# Nanobody variants against a Bacillota monooxygenase

The target is an antibiotic biosynthesis monooxygenase from Bacillota.

Target sequence: MIRVVATFTLKPGHVQEAVEMVRELVELTRREAGCAAYDLAQSTKDEDVLVVLEAWESQAHLDAHSASAHFTAIVPRLAALCAVPPVVDTFTQLI

Starting nanobody, numbered sequentially like the target: QVKLQQSGGGLVQPGGSLRLSCAASESISSGSVFGWYRQAPGNQRELVATITGDDYTYYADSVKGRFTISRDNAKNTVYLQMNNLEPGDTAVYYCNLWEFSPSGRSKNYWGQGTQVTVSS

Computed backbone of the complex, before any changes:
């Protein structure tokens, strides 16, 4: 299981716009093969920080996700709303 | 490995114009985002403008209507046209490329920075 934490630090006042963009991304991504989880969450410490918490059955499934039409259409535009470039971290699940 | 080479910048009077350029050493995927950031002494680096592979643009409120971001895909180059410059635009300007890779997740590349000084 590959786990992903994608962090989006938005410019102030852009959370609602970002959530609207990501709603379709989440819906389509959850239908992809090998997607075990794909959730948008907001930091309790900083309302302008959003994370996408992901779980993929394999690297190949995650690679296919990154090449998908919904990813390439939405994620660059979400990144353009960020105050700093997004950070994407991946993990091999141990437990 | 992508390298970003910046050019342009310099000293200009208020109301003047400058054009910044940032050339990438390799072809850039359609899912990438170019950005211009700036940092004045004593401040955090702030976003100025971004452009996606499909020409979706975003501008900071402080530069809307004065600055224009554009890209030339044949040259792998992003530009920032800065018009009606104000002393508050004085900063080091950094080009950024945010790129995601199927195997590498995301990668950030930064240019070396160029000084823009707006002074009478």
């Amino acid at each position: 299981m590959i786990r992903v934490v994608a962090t989006f630090t938005l410019k102030p006042g852009h959370v609602q716009e970002a959530v609207e963009m990501v709603r379709e991304l989440v819906e389509l991504t959850r239908r992809e093969a090998g997607c075990a989880a794909y959730d948008l969450a907001q930091s309790t410490k900083d309302e302008d920080v959003l994370v996408v918490l992901e779980a993929w059955e394999s690297q190949a499934h995650l690679d296919a996700h990154s090449a998908s039409a919904h990813f390439t259409a939405i994620v660059p535009r979400l990144a353009a709303l960020c105050a700093v470039p997004p950070v994407v971290d991946t993990f091999t699940q141990l437990i | 490995q992508v390298k970003l080479q910046q050019s342009g910048g310099g000293l200009v009077q208020p109301g003047g114009s400058l054009r910044l350029s940032c050339a990438a050493s390799e072809s850039i995927s359609s899912g990438s985002v170019f950005g211009w950031y700036r940092q004045a002494p004593g401040n955090q680096r702030e976003l100025v403008a971004t452009i996606t592979g499909d020409d979706y643009t975003y501008y900071a409120d402080s530069v809307k209507g004065r600055f224009t971001i554009s890209r030339d895909n044949a040259k792998n180059t992003v530009y920032l046209q800065m018009n009606n410059l104000e002393p508050g635009d004085t900063a080091v300007y950094y080009c950024n490329l945010w790129e995601f890779s199927p195997s590498g997740r995301s990668k950030n590349y930064w240019g070396q920075g160029t000084q823009v000084t707006v002074s009478s």

All structures and binding effects here are computed predictions, not experimental measurements.

## 1. Binder position 100

Phe100, in the binder's CDR3 loop, rests against target Phe71. Does tyrosine in place of Phe100 disrupt the predicted association?

No, association is predicted to improve, and this variant becomes the template for further mutations. Tyr100 keeps the Phe71 contact. Binder Ser106 gains hydrogen bonds to the backbone of target Pro86 and Val88, while binder Trp98 leaves target Val75. The benefit may therefore come indirectly, from how the loop settles.

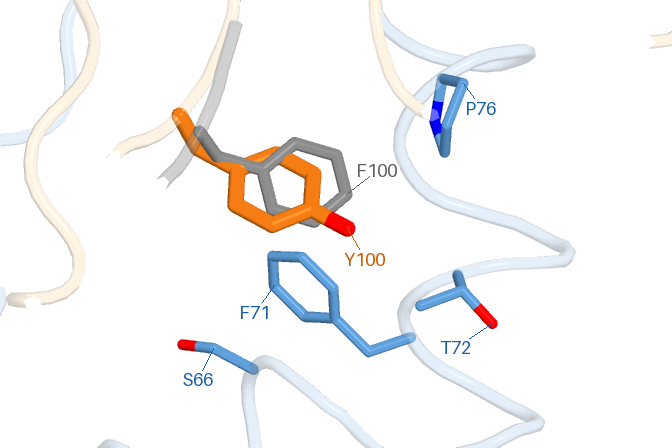
Tyrosine (orange) in place of Phe100 (gray), with target Ser66, Phe71, Thr72 and Pro76 in blue. Each close-up shows one of several predicted models, with close polar atoms joined by dashes; the discussion ignores those that don't recur across predictions.

## 2. Binder positions 56 and 96

Tyr56 in CDR2 lies against target Arg77, and Asn96 in CDR3 grazes target Pro85. Is predicted binding lost with aspartate in place of Tyr56 and valine in place of Asn96?

Yes, predicted binding declines sharply, and the template stays. No reliable pose emerges, so this variant alone cannot show which mutation does the harm.

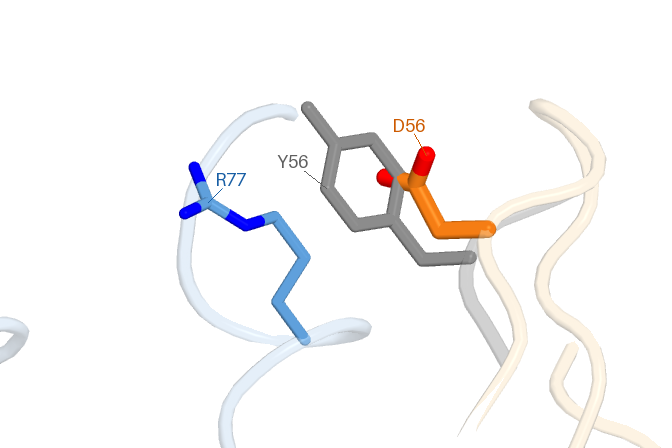
Aspartate in place of Tyr56, with target Arg77.

## 3. Binder positions 33 and 100

Val33 in CDR1 touches target Pro76 and Ala80, while Tyr100 meets target Phe71. Are isoleucine in place of Val33 and histidine in place of Tyr100 tolerated without loss of modelled affinity?

Yes, modelled affinity is about unchanged, and the template is kept. The binder adopts a different pose, with Ile33 on target Val84 and Pro85 and His100 on target Val75 and Pro76. The tie thus says little about how either residue fits the original pose.

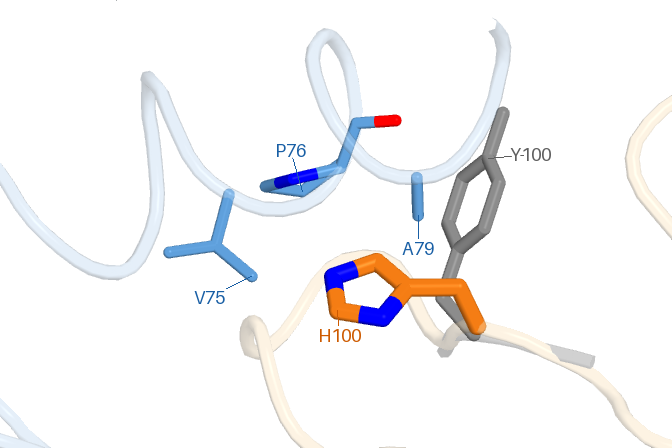
Histidine in place of Tyr100, with the old binder laid onto the new pose beside target Val75, Pro76 and Ala79.

## 4. Binder position 56

Tyr56 leans on target Arg77. With only aspartate in place of Tyr56, is the variant expected to bind less or more avidly than the template?

About equally avidly, by prediction, so the template stands. Asp56 hardly reaches Arg77, which also loses its contact with binder Thr52 and its salt bridge to binder Asp54. These interactions appear dispensable. The decline in variant 2 therefore probably stems from Val96, alone or combined with Asp56.

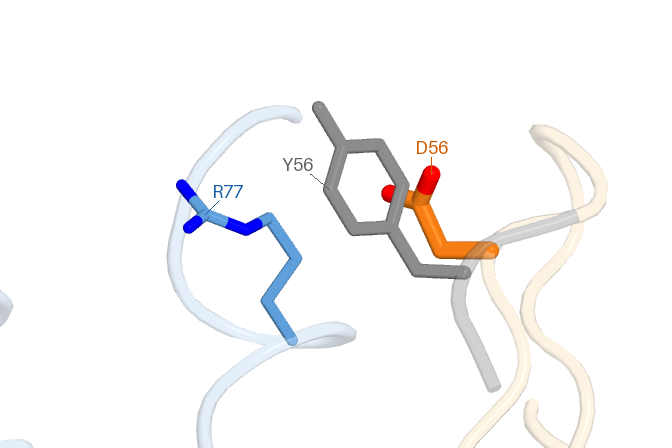
Aspartate in place of Tyr56, beside target Arg77.

## 5. Binder position 98

Trp98 in CDR3 covers target Ala79, Pro85 and Pro86 and hydrogen-bonds to the Pro86 backbone. Could tyrosine in place of Trp98 cost the binder some of its predicted grip?

Yes, the predicted grip loosens greatly, and the mutation is dropped. No dependable pose is found. Tryptophan offers prolines a broad aromatic face while donating a hydrogen bond, a combination the smaller ring may reproduce poorly.

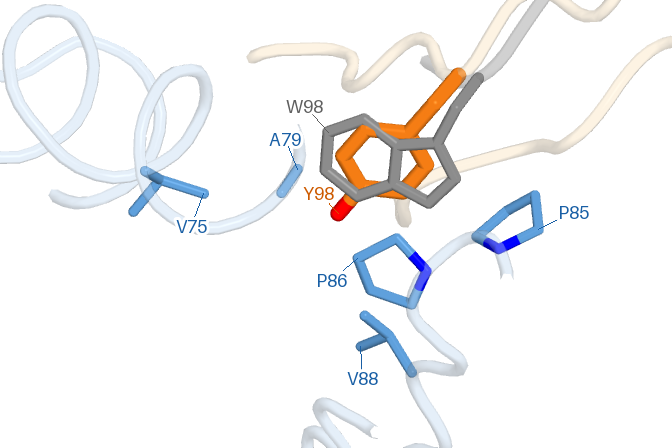
Tyrosine in place of Trp98, with target Val75, Ala79, Pro85, Pro86 and Val88.

## 6. Binder position 102

Pro102 in CDR3 just brushes target Gln59 and Asp63. Does isoleucine in place of Pro102 disrupt the computed association?

No, computed association is essentially unaffected, and the template remains. Ile102 settles against Asp63 and binder Trp98 regains target Val75, but binder Ser106 loses its backbone pairing with target Val88. These changes may cancel.

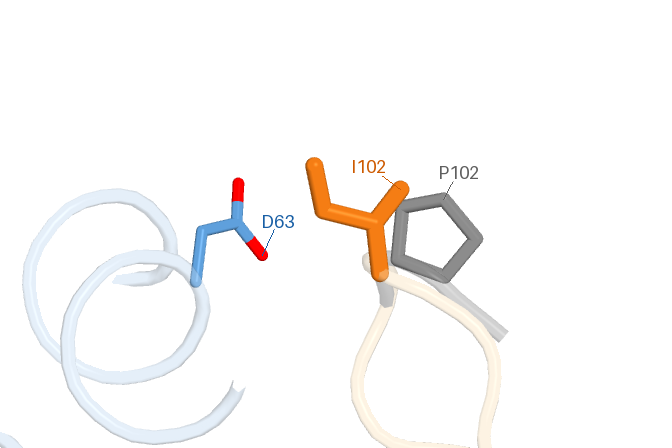
Isoleucine in place of Pro102, with target Asp63.

## 7. Binder position 98

Trp98 spans target Ala79, Pro85 and Pro86. Is predicted binding lost with valine in place of Trp98?

Yes, predicted binding falls steeply, so tryptophan stays. There is no trustworthy pose to inspect, but valine is probably too short to cover this patch, and its side chain cannot hydrogen-bond to Pro86.

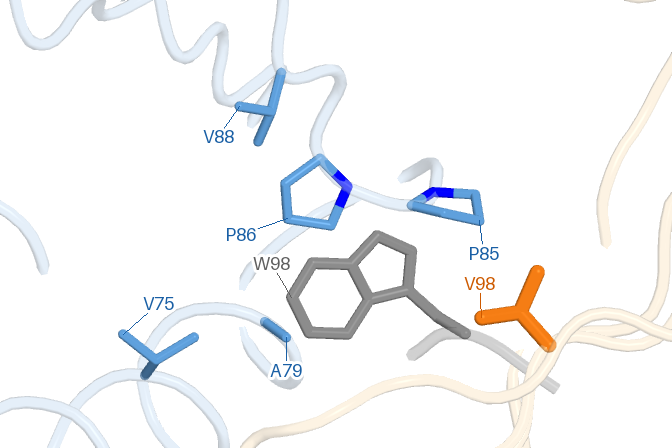
Valine in place of Trp98, with target Ala79, Pro85 and Pro86.

## 8. Binder positions 50 and 56

In CDR2, Thr50 touches target Ala80 and hydrogen-bonds to its backbone, while Tyr56 meets target Arg77. Are asparagine in place of Thr50 and phenylalanine in place of Tyr56 tolerated without loss of predicted affinity?

Yes, predicted affinity even improves, and both mutations enter the template. Asn50 preserves the Ala80 interactions, and Phe56 reaches target Ala80 and Leu81 as well as Arg77. A ring without a hydroxyl may suit these nonpolar helix residues, although neither mutation is tested alone.

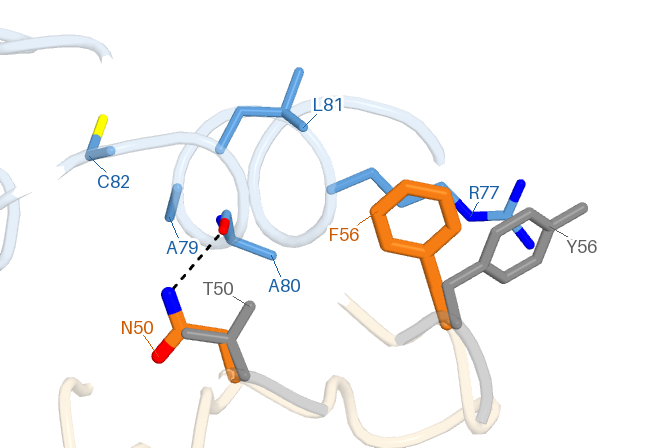
Phenylalanine in place of Tyr56 and asparagine in place of Thr50, with target Arg77, Ala80 and Leu81.

## 9. Binder positions 98 and 101

Trp98 sits on target Ala79, Pro85 and Pro86, whereas Ser101 has no lasting contact. With leucine in place of Trp98 and aspartate in place of Ser101, is binding expected to be less or more avid?

Far less avid, by prediction, and neither mutation is kept. No convincing pose forms. Losing tryptophan is the likely cause, given variants 5 and 7, though Asp101 may contribute.

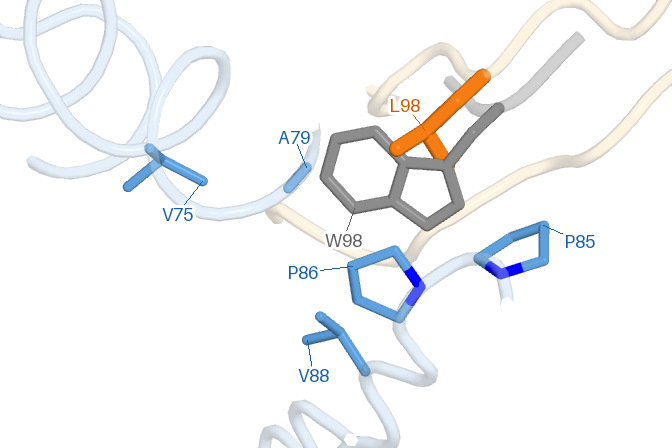
Leucine in place of Trp98, with target Ala79, Pro85 and Pro86.

## 10. Binder positions 31, 54, 58 and 105

Gly31 grazes target Pro76, Asp54 forms a salt bridge with target Arg77, Tyr58 touches target Lys11, His14 and Leu81, and Arg105 rests on target Thr90. Could isoleucine in place of Gly31, glutamate in place of Asp54, asparagine in place of Tyr58 and glutamine in place of Arg105 cost some modelled grip?

No, the modelled grip tightens, and all four join the template. Ile31 lies against target Phe71, Thr72 and Pro76. Asn58 hydrogen-bonds to the target's Ala80 backbone, Gln105 to Thr90, and the binder's Tyr59 backbone to Lys11. Glu54 has no steady partner, and binder Val33, Leu47 and Thr52 lose contact with target Ala80, Lys11 and Arg77, respectively. The new packing and hydrogen bonds plausibly outweigh the losses, but no single mutation can be credited.

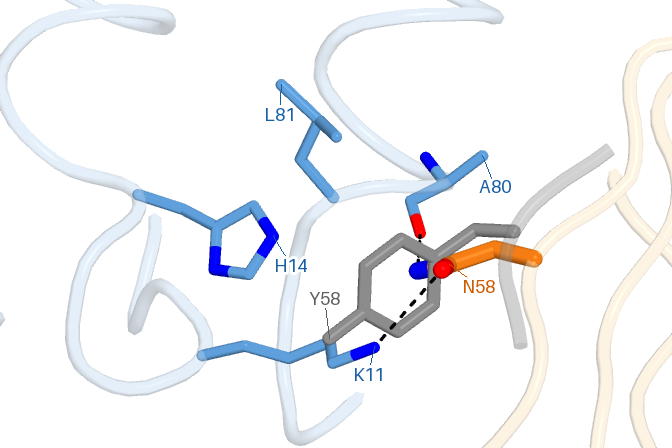
Asparagine in place of Tyr58, with target Lys11, His14, Ala80 and Leu81.

## 11. Binder positions 58 and 100

Asn58 hydrogen-bonds to the target's Ala80 backbone, and Tyr100 now touches target Ser66, Phe71 and Val88. Do serine in place of Asn58 and glycine in place of Tyr100 disrupt the predicted association?

No, predicted association is about the same, and the template holds. Gly100 makes no steady contact, but Ser58 keeps the Ala80 bond and adds one to target Lys11. Binder Val33 gains target Ala80, and binder Leu47 gains target Lys11 and Ala83. Together these may offset the missing ring.

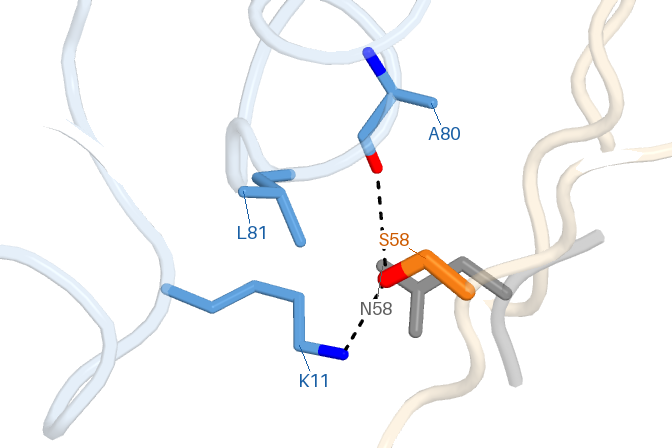
Serine in place of Asn58, with target Lys11, Ala80 and Leu81.

## 12. Binder positions 50 and 102

Asn50 touches and hydrogen-bonds to target Ala80, while Pro102 skims target Gln59, Asp63 and Ser66. Is computed binding lost with tryptophan in place of Asn50 and histidine in place of Pro102?

Yes, computed binding declines greatly, and both are discarded. Trp50 trades Ala80 for target Pro85, binder Tyr59 loses its bond to target Lys11, and His102 makes only glancing contact. Excess bulk at position 50 seems the likelier cause.

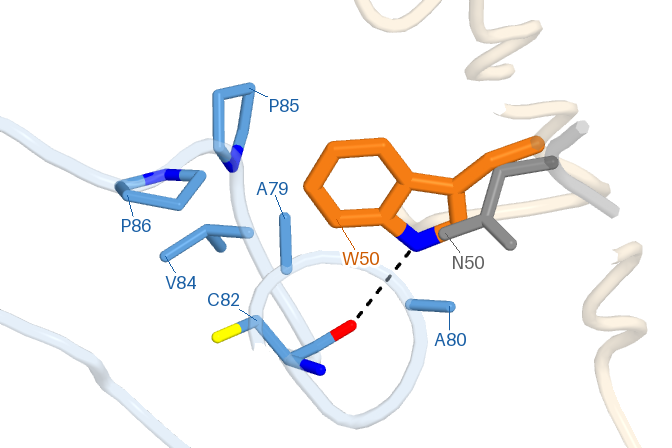
Tryptophan in place of Asn50, with target Ala80, Cys82 and Pro85.

## 13. Binder positions 50, 100, 106 and 108

Asn50 hydrogen-bonds to target Ala80 and Ser106 to target Val88. Tyr100 touches target Ser66, Phe71 and Val88, and Asn108 meets target Pro85. Are serine in place of Asn50, valine in place of Tyr100, phenylalanine in place of Ser106 and isoleucine in place of Asn108 tolerated without loss of predicted affinity?

No, predicted affinity drops, and the template is unchanged. Ser50 and Ile108 retain their predecessors' contacts, while Val100 keeps only Phe71. Phe106 touches Phe71 and Val88 without serine's hydrogen bonds. Bonds from binder Ser103 to target Gln59 and binder Gln105 to target Thr90 also vanish. Nonpolar contact apparently fails to replace this CDR3 network, though the individual effects remain unresolved.

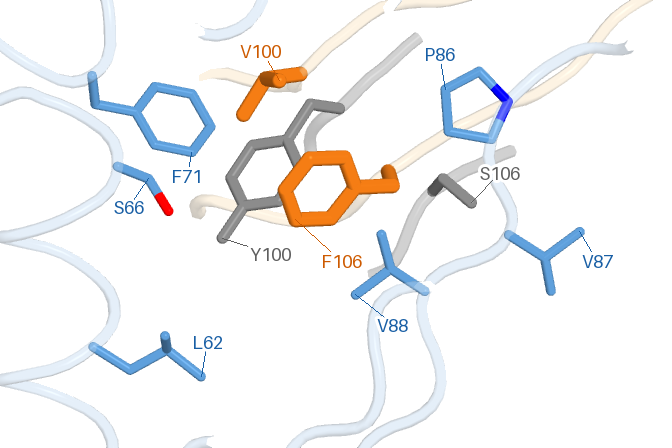
Valine in place of Tyr100 and phenylalanine in place of Ser106, with target Ser66, Phe71 and Val88.

## 14. Binder positions 34, 50, 102 and 105

Phe34 has no steady contact, Pro102 brushes target Gln59, Asp63 and Ser66, and Asn50 and Gln105 hydrogen-bond to target Ala80 and Thr90, respectively. With methionine in place of Phe34, threonine in place of Asn50, leucine in place of Pro102 and lysine in place of Gln105, is predicted binding less or more avid?

It is predicted to be less avid, so the template stays. Met34, Thr50 and Leu102 engage the target much as their predecessors do. Lys105 touches Thr90 without the hydrogen bond, and binder Ile31 leaves target Phe71. The missing bond may matter, but other packing is gained, and the contacts do not settle the cause.

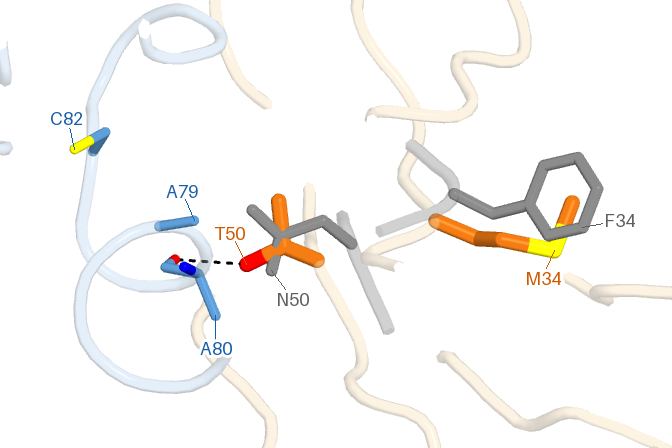
Threonine in place of Asn50 and methionine in place of Phe34, with target Ala79, Ala80 and Cys82.

## 15. Binder position 100

Tyr100 lies against target Ser66, Phe71 and Val88. Could phenylalanine in place of Tyr100 cost the binder some predicted grip?

No, the predicted grip tightens, making this the template. Phe100 exchanges Ser66 for target Val75, giving it wholly nonpolar partners, while binder Ile31 loses Phe71. This reverses variant 1, yet both steps help, suggesting that the hydroxyl's value depends on the mutations adopted in between.

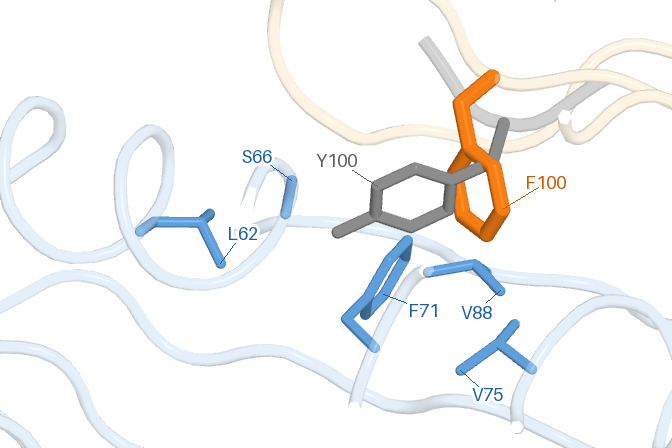
Phenylalanine in place of Tyr100, with target Ser66, Phe71, Val75 and Val88.

## 16. Binder positions 96 and 105

Asn96 scarcely reaches target Pro85, and Gln105 hydrogen-bonds to target Thr90. Do glutamine in place of Asn96 and leucine in place of Gln105 disrupt the modelled association?

Yes, modelled association is severely disrupted, and neither is kept. Gln96 presses on Pro85, and Leu105 touches Thr90 without bonding. Binder Ser106 loses its backbone pairing with target Val88, and target Val75 passes from binder Phe100 to Trp98. The longer Gln96 may displace CDR3, although the lost Thr90 bond could also contribute.

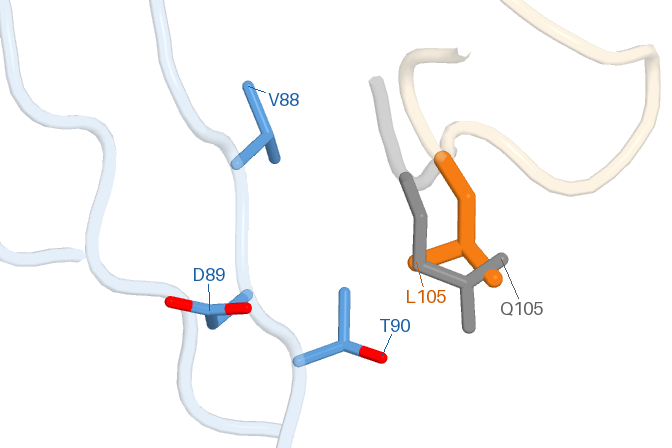
Leucine in place of Gln105, with target Val88, Asp89 and Thr90.

## 17. Binder position 98

Trp98 still covers target Ala79, Pro85 and Pro86 and bonds to the Pro86 backbone. Is predicted binding lost with tyrosine in place of Trp98 in this template?

Yes, predicted binding declines sharply, and tryptophan is retained. Tyr98 makes the same contacts, but target Val88 loses its packing with binder Phe100 and its hydrogen bonds with binder Ser106. Tryptophan may therefore also position the rest of CDR3.

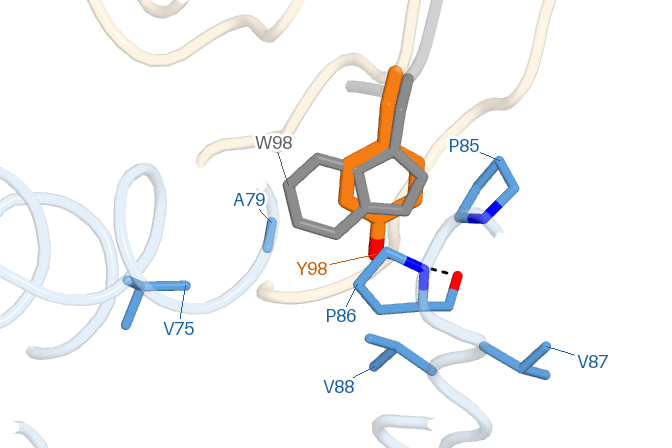
Tyrosine in place of Trp98, with target Ala79, Pro85, Pro86 and Val88.

## What the predictions favor

Variant 15 is the best overall and is predicted to bind far better than the starting nanobody. It carries Asn50 and Phe56 from variant 8 and Ile31, Glu54, Asn58 and Gln105 from variant 10, with the original Phe100 restored.

Final sequence: QVKLQQSGGGLVQPGGSLRLSCAASESISSISVFGWYRQAPGNQRELVANITGEDFTNYADSVKGRFTISRDNAKNTVYLQMNNLEPGDTAVYYCNLWEFSPSGQSKNYWGQGTQVTVSS

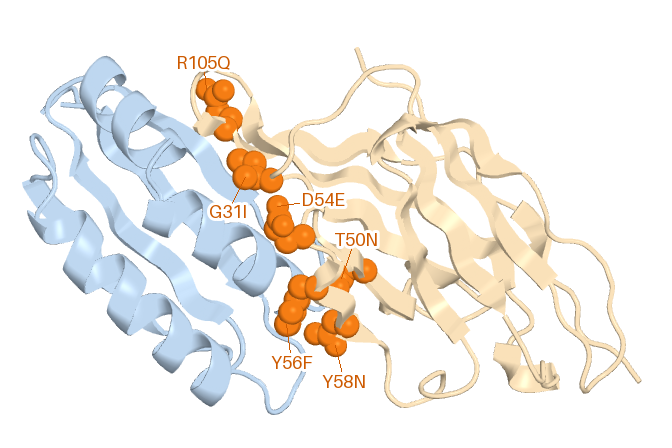
The final complex, with the target pale blue, the binder pale orange and side chains that differ from the start as orange spheres.

Above all, the predictions favor binder Trp98 against target Ala79, Pro85 and Pro86. They also favor polar CDR3 residues along the adjoining target strand, with Ser106 hydrogen-bonding to target Val88 and Gln105 to target Thr90, although that evidence comes from combined mutations.

The target's helical surface appears to suit nonpolar binder side chains: Ile31 on Thr72 and Pro76, Phe56 on Arg77 and Ala80, and Phe100 on Phe71 and Val75. Positions 56 and 100 are more forgiving than 98, and the preferred ring at 100 depends on context. Compact polar residues at binder positions 50 and 58 engage the target's Ala80 backbone, while the salt bridge to target Arg77 seems optional.

The predictions argue most clearly against replacing Trp98. With less certainty, they also discourage changing binder Asn96, adding great bulk at position 50, or trading the hydrogen bonds at 105 and 106 for packing alone.